# Redesigning a nanobody against a DUF1883 protein

The starting design is a 117-residue nanobody that sits against strands, loops and a helix of its target, a DUF1883 domain-containing protein from Enterobacter bugandensis. However plausible they look, all structures and binding effects here are computed, not measured.

Target sequence: MDNVVAEKLFLKENDGVRVNSNDRCAIFLLNDFELNSFISALKRGMLTPVYQSTPVEVFSPSSEIWNVVICFQGAARKIRFNMERIESLD

Starting nanobody: QVQLQESGGGLVQPGGSLRLSCAASGFKSRILFMRWYRQAPGEEREFVAFISSDIRRINYADSVKGRFTISRDNGKNTLYLQMNSLKPEDTAVYFCVALFSTGSMSWGQGTQVTVSS

In silico complex, binder last:
């Protein structure tokens, strides 16, 4: 998948990530078991993310290592993005 | 607005069973995965089980494998957790979580499960 990026990242409960990009995207926090199911569904066309204009933010429901999966719509000719951590007060 | 409502918690003796339910409503986006988490007093939230929306992928935390069964009723957008052979260490507030096709997540309010003699 040319417009999907994945990175492992530890996030504390209620911390998050923010993505900025020249393309619309959706961010998913997935454990290893979910990741396999998710990628398979994307490749088969059985799953279509709902893309949003950046910045897009997502927050962790628990303290664990996540696969941070960024799905881009692919409208931009060359996708540029950055990802920032968000620390929660709680 | 999205609402997740857990039910079915209670007090049970060791070795007993409970069935938790989570009803989801008010969402505009498609649900991709549903999860159960639990939180014991003084502890962080702990993953328990997940099920994909097509019911083809199911997984459990090692601590509950063979005792708990996750399932889903697609017609009612209801998630279930059948808990058998309950132990005192299963005592916790149990939360359901829905992951949507936007990537957003919603939590339920939680339901208390207490396993004690």
């Amino acid at each position: 998948m040319d417009n999907v990026v994945a990175e492992k990242l530890f996030l504390k409960e209620n911390d998050g990530v923010r993505v900025n990009s020249n393309d619309r995207c959706a961010i998913f926090l997935l454990n290893d078991f979910e990741l396999n199911s998710f990628i398979s569904a994307l490749k088969r066309g059985m799953l279509t993310p709902v893309y949003q204009s950046t910045p897009v933010e997502v927050f962790s429901p628990s303290s664990e290592i996540w696969n941070v999966v960024i799905c881009f719509q692919g409208a931009a000719r060359k996708i540029r993005f950055n990802m920032e951590r968000i620390e929660s007060l709680d | 607005q999205v609402q997740l409502q857990e039910s079915g918690g209670g007090l049970v003796q060791p070795g007993g069973s409970l069935r938790l339910s989570c009803a989801a409503s008010g969402f505009k986006s498609r649900i991709l995965f549903m999860r159960w988490y639990r939180q014991a007093p003084g502890e962080e939230r702990e993953f328990v089980a997940f099920i994909s929306s097509d019911i083809r992928r199911i997984n459990y935390a090692d601590s509950v494998k063979g005792r708990f069964t996750i399932s889903r009723d697609n017609g009612k957008n209801t998630l279930y957790l059948q808990m058998n052979s309950l132990k005192p260490e299963d005592t916790a507030v149990y939360f359901c979580v829905a992951l949507f096709s936007t990537g957003s997540m919603s939590w339920g309010q939680g339901t208390q499960v207490t396993v004690s003699s």

Numbering runs sequentially along each chain, not by an antibody scheme. All three binding loops take part. In CDR1, binder L32 and F33 meet a largely nonpolar patch, while R35 forms a salt bridge with target E34. CDR2 faces target F33, E34 and S37, and CDR3 reaches target F28, L29, V50 and P61. The nanobody's framework adds contacts around target E13 and P61. Note that both chains have an F33.

Each design is built from and compared with the best so far, called the reference.

## Design 1

Swapping R to G at position 35 and F to H at position 50 gives much lower predicted affinity. In the reference, binder R35 pairs with target E34, hydrogen-bonds to the backbone of target L29 and touches target W66, while F50 in CDR2 covers target F33 and E34. Glycine removes the side chain, and histidine is smaller and more polar than phenylalanine. The variant cannot be placed reliably, and either swap could be responsible.

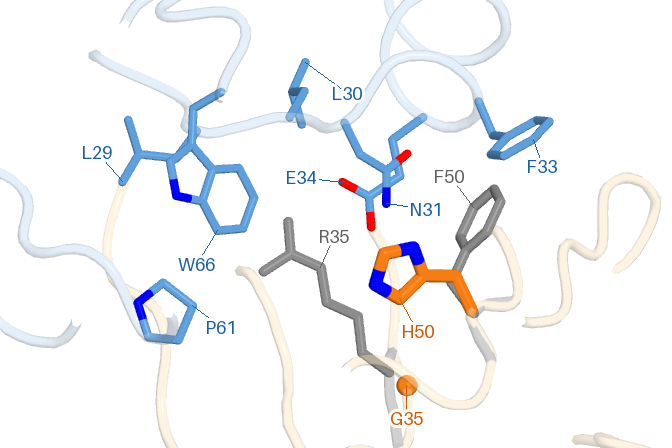
R to G at position 35 and F to H at position 50, overlaid on the reference pose, with old side chains gray, new ones orange and target residues, including L29, F33 and E34, blue. These views use one predicted model apiece and draw its polar contacts as dashes; some don't hold up in repeat predictions, and the text doesn't count them.

## Design 2

With F to K at position 33 and F to R at position 50, the design is far inferior by the score. Binder F33 originally lies against target L30, E34, S37 and F38. Both swaps replace contacting rings with flexible, charged chains, probably sacrificing nonpolar contact, though no dependable pose emerges to confirm this.

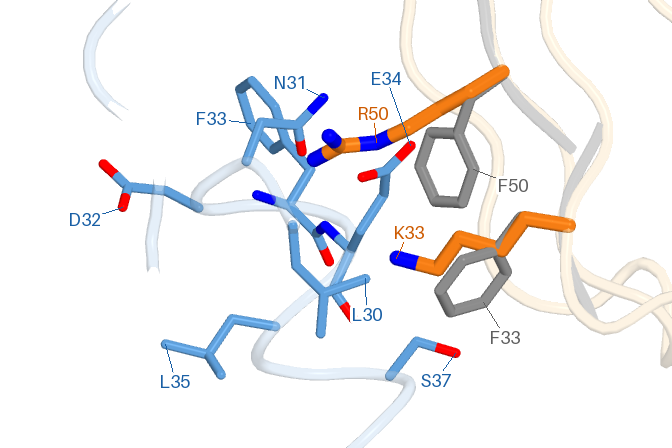
F to K at position 33 and F to R at position 50, overlaid on the reference pose near target L30, F33, E34 and S37.

## Design 3

The swap is R to D at position 57, and the predicted effect is positive. In CDR2, arginine only rests against target S37; aspartate keeps that contact and adds a hydrogen bond. A short carboxylate plausibly suits the serine's hydroxyl. Although binder R35 loses contact with target W66, this becomes the reference.

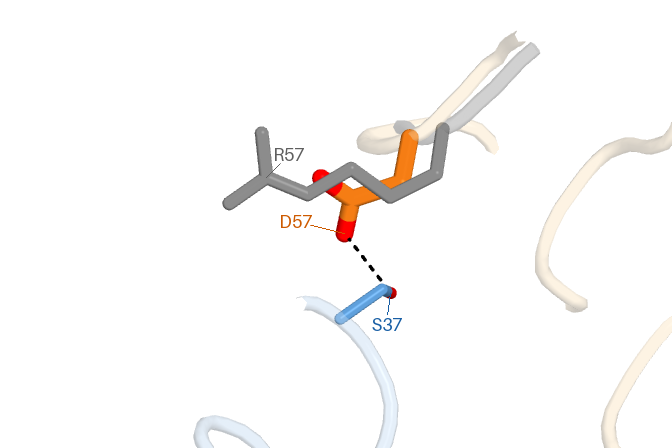
R to D at position 57, beside target S37.

## Design 4

Changing D to Q at position 57 lowers predicted affinity. Glutamine still touches and hydrogen-bonds to target S37, so the contacts do not explain the drop. Aspartate's negative charge or shorter reach may matter, which would fit its advantage over arginine too. D57 stays.

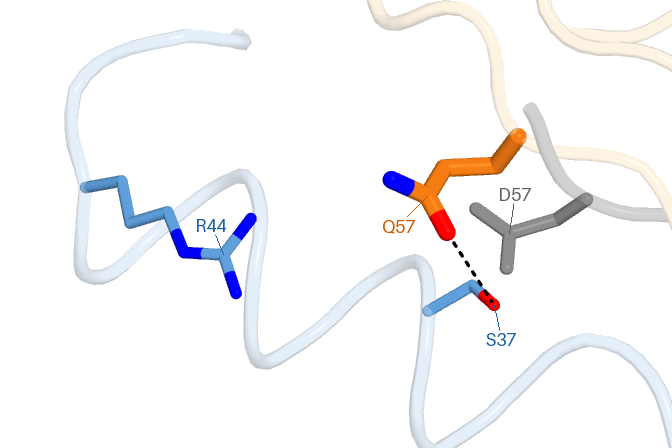
D to Q at position 57, with target S37 and R44.

## Design 5

Together, R to A at position 56 and G to R at position 103 have a strongly negative predicted effect. Binder R56, in CDR2, sits near the like charge of target R44, while G103, in CDR3, grazes target I27, F28 and V58. Alanine should remove a repulsion, whereas arginine may be too large for glycine's space. Without a reliable pose or separate swaps, the cause stays uncertain.

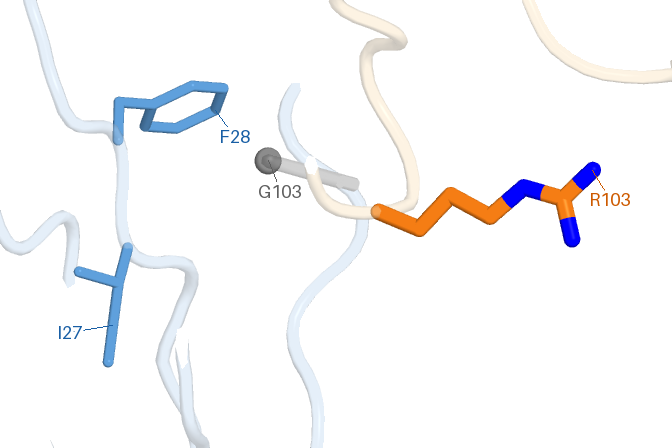
G to R at position 103, with target I27 and F28.

## Design 6

Predicted affinity is far lower after R to M at position 35 and N to S at position 59. Methionine is long but cannot reproduce arginine's salt bridge to target E34 or its hydrogen bond to target L29. Serine shortens a CDR2 side chain that leans on target F33. The variant's placement is too uncertain to reveal new contacts.

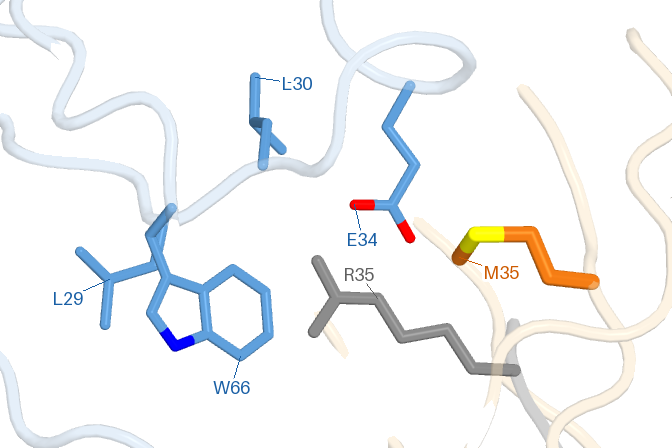
R to M at position 35, with target L29, E34 and W66.

## Design 7

This design carries F to Y at position 50 and N to T at position 59, and is inferior by the score. Tyrosine gains a hydrogen bond to the backbone of target F33 but loses contact with target S37. Threonine still touches target F33, while binder F47 no longer does. The new bond may not repay the altered packing, although the swaps' effects cannot be separated.

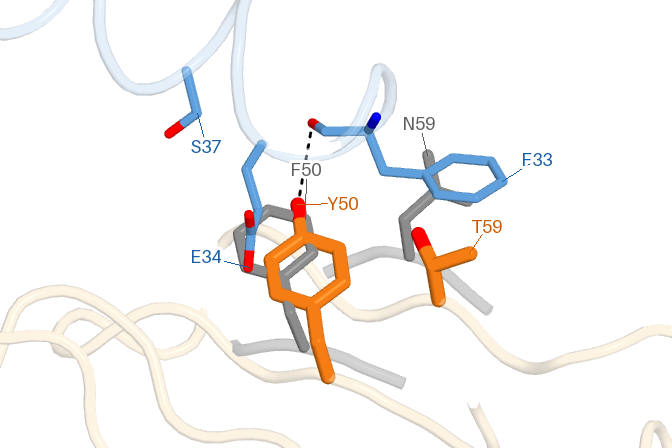
F to Y at position 50 and N to T at position 59, with target F33, E34 and S37.

## Design 8

The predicted effect of R to N at position 35 with F to Y at position 100 is negative. Asparagine hydrogen-bonds to target E34 but gives up the salt bridge and the bond to target L29. At position 100, in CDR3, either ring only brushes target F28, making the loss of arginine the likelier explanation.

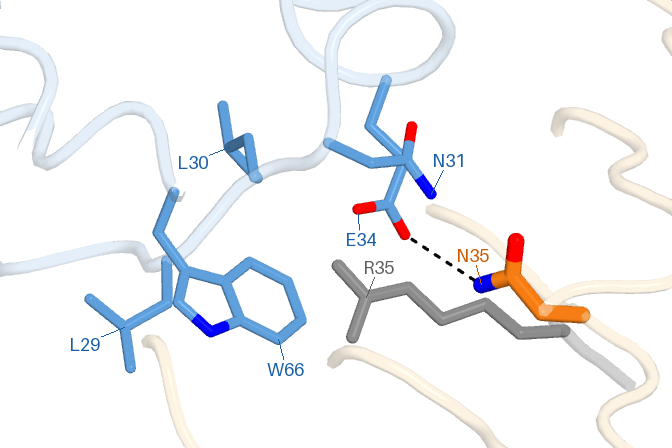
R to N at position 35, with target L29, E34 and W66.

## Design 9

Swapping F to K at position 33 and R to K at position 35 leaves predicted affinity much lower. Both lysines form salt bridges with target E34, yet position 33 loses target L30 and S37, and position 35 loses its hydrogen bond to target L29. Binder L32 also parts from target L47. Charge pairing alone apparently cannot replace the original fit.

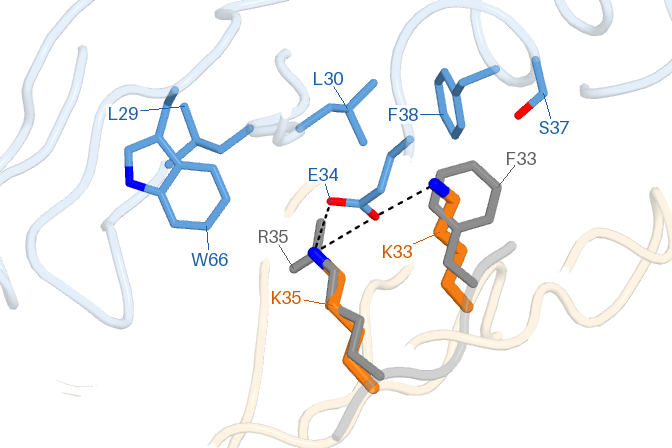
F to K at position 33 and R to K at position 35, with target L29, L30, E34 and F38.

## Design 10

A single swap, F to P at position 33, is inferior by the score. Proline holds none of phenylalanine's target contacts steadily, and neighboring binder L32 loses target F28. Because proline restricts the backbone, it may reshape CDR1 as well as remove contact surface.

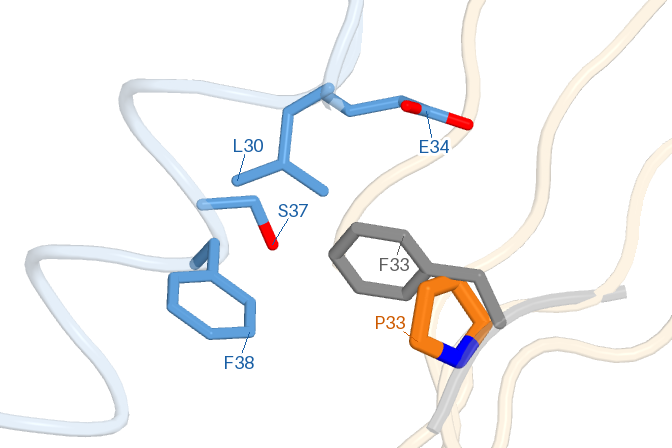
F to P at position 33, with target L30, E34, S37 and F38.

## Design 11

With F to Y at position 33 and L to M at position 99, predicted affinity is essentially unchanged. Of phenylalanine's partners, tyrosine keeps only target F38, while methionine in CDR3 retains target F28 and adds target L30. A loss and a gain may cancel, or both may be minor. Neither swap is kept.

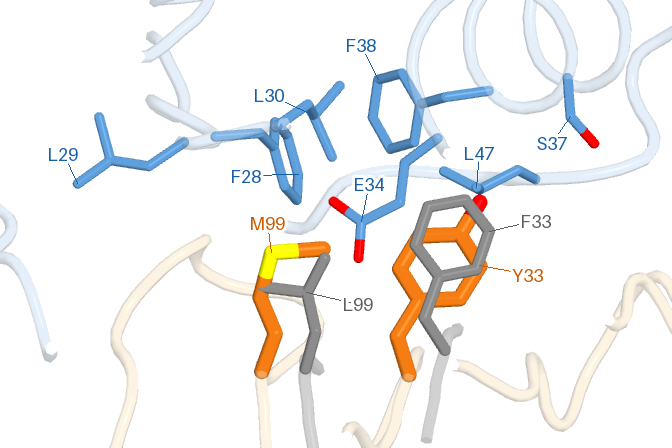
F to Y at position 33 and L to M at position 99, with target F28, L30 and F38.

## Design 12

Combining L to P at position 32 with F to P at position 33 has a large negative predicted effect. Binder L32 normally touches target F28 and L47, but neither proline maintains any target contact. Binder F50 and M105 also lose contacts, suggesting that the disturbance spreads beyond CDR1.

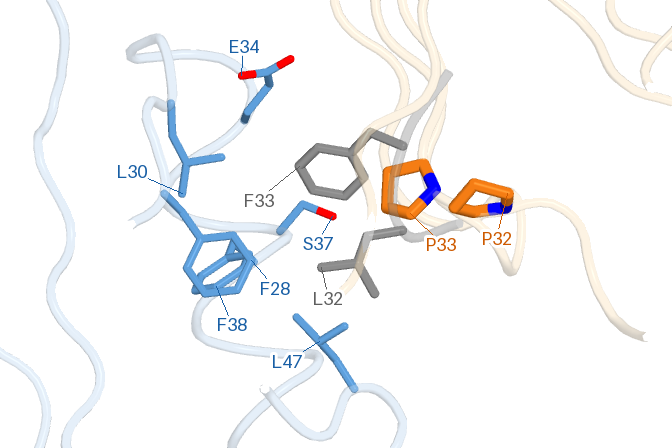
L to P at position 32 and F to P at position 33, with target F28, L30, F38 and L47.

## Design 13

On its own, N to S at position 59 is about level with the reference by the score. Serine touches target F33 just as asparagine does, and is not carried forward. This tolerance points to the swap at position 35 as the main problem in design 6.

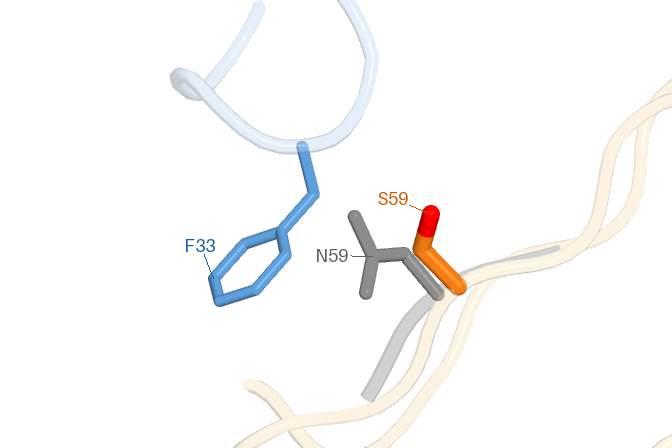
N to S at position 59, beside target F33.

## Design 14

Predicted affinity is lower with N to V at position 59 and F to W at position 100. Valine still meets target F33, and tryptophan, despite its size, only skims target F28 as phenylalanine does. These contacts leave the decline unexplained.

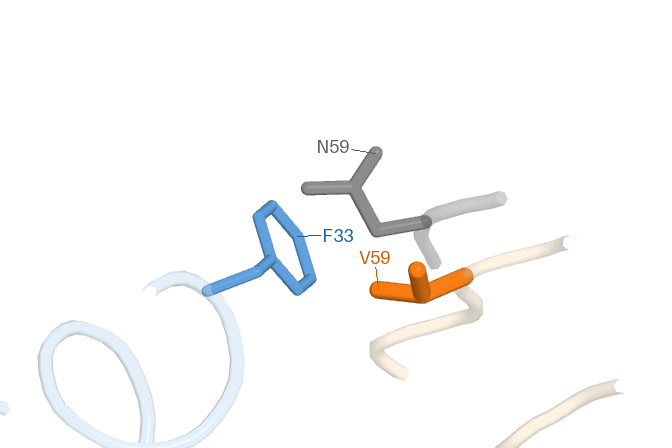
N to V at position 59, beside target F33.

## Design 15

The pair F to L at position 33 and S to D at position 101 is superior by the score. Leucine keeps only the contact with target E34. In CDR3, aspartate preserves the backbone-to-backbone hydrogen bond with target V50 and now also nestles against that residue, while binder F47 gains target N31. Neither swap can be credited alone, but an aromatic ring at position 33 appears dispensable here. Both enter the reference.

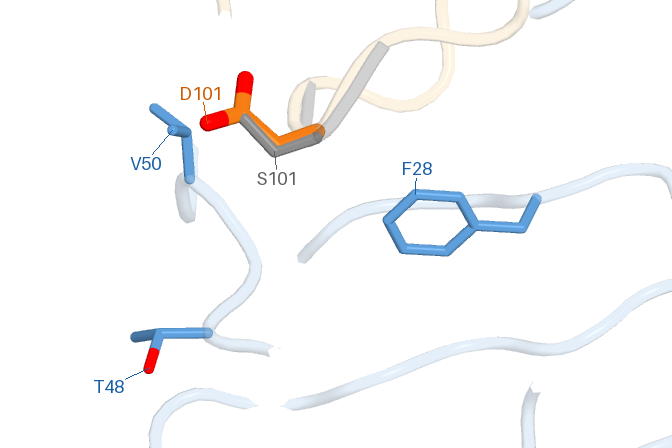
S to D at position 101, with target F28, T48 and V50.

## Design 16

After D to V at position 101 and G to D at position 103, predicted affinity is much lower. Valine keeps the backbone bond to target V50 but loses the packing. Aspartate presses against target I27 and F28, which glycine only grazes, and hydrogen-bonds to the I27 backbone. Burying a charge beside nonpolar residues may cost more than these contacts return, though valine could also contribute.

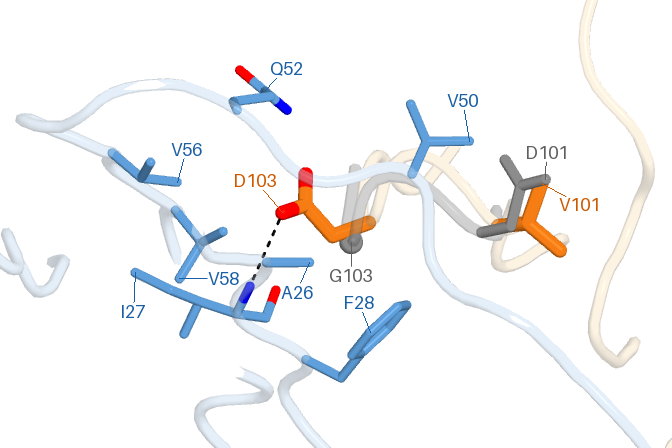
D to V at position 101 and G to D at position 103, with target I27, F28 and V50.

## Design 17

For M to L at position 34 and S to Q at position 104, the predicted effect is positive. Position 34, in CDR1, has no persistent target contact with either residue. In CDR3, glutamine hydrogen-bonds to the backbone of target E57, plausibly because it reaches farther than serine. Elsewhere, binder I55 settles against target S37, F38 and A41, and binder R56 is no longer close to target R44. The swaps are not tested separately, and both are kept.

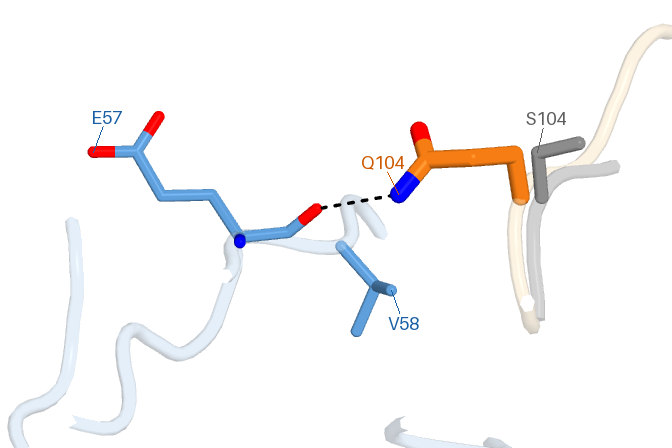
S to Q at position 104, with target E57 and V58.

## The final design and what the target wants

Design 17 is the best overall, with far higher predicted affinity than the start. It carries F to L at position 33, M to L at position 34, R to D at position 57, S to D at position 101 and S to Q at position 104.

Final nanobody: QVQLQESGGGLVQPGGSLRLSCAASGFKSRILLLRWYRQAPGEEREFVAFISSDIRDINYADSVKGRFTISRDNGKNTLYLQMNSLKPEDTAVYFCVALFDTGQMSWGQGTQVTVSS

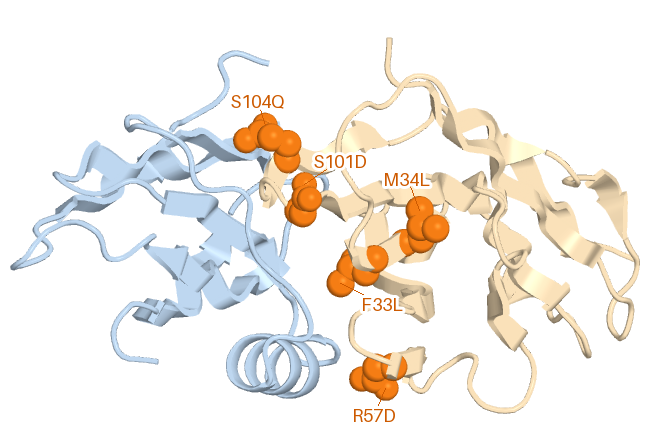
The final complex, with the target pale blue, the binder pale orange and side chains that differ from the start as orange spheres.

The predictions favor arginine at binder position 35, where it engages both target E34 and the backbone of target L29. Every design replacing it fares worse, although each also carries another swap. Around it, the favored design retains nonpolar side chains: binder L32 and L99 against target F28, binder F47 and F50 against target F33, and binder M105 and W107 against target P61.

At binder position 57, the predictions prefer aspartate, facing target S37, to arginine or glutamine. They also favor two binder pairs: L33 with D101, which lies against target V50, and L34 with Q104, which reaches the backbone of target E57. Position 59 accepts asparagine or serine.

The predictions disfavor proline at binder position 33, especially with another at 32. On the less certain evidence of paired swaps, they also argue against lysine at 33, more polar replacements for F50, and charged residues in place of G103. Against this target, an added salt bridge or hydrogen bond is expected to help only when the surrounding fit survives.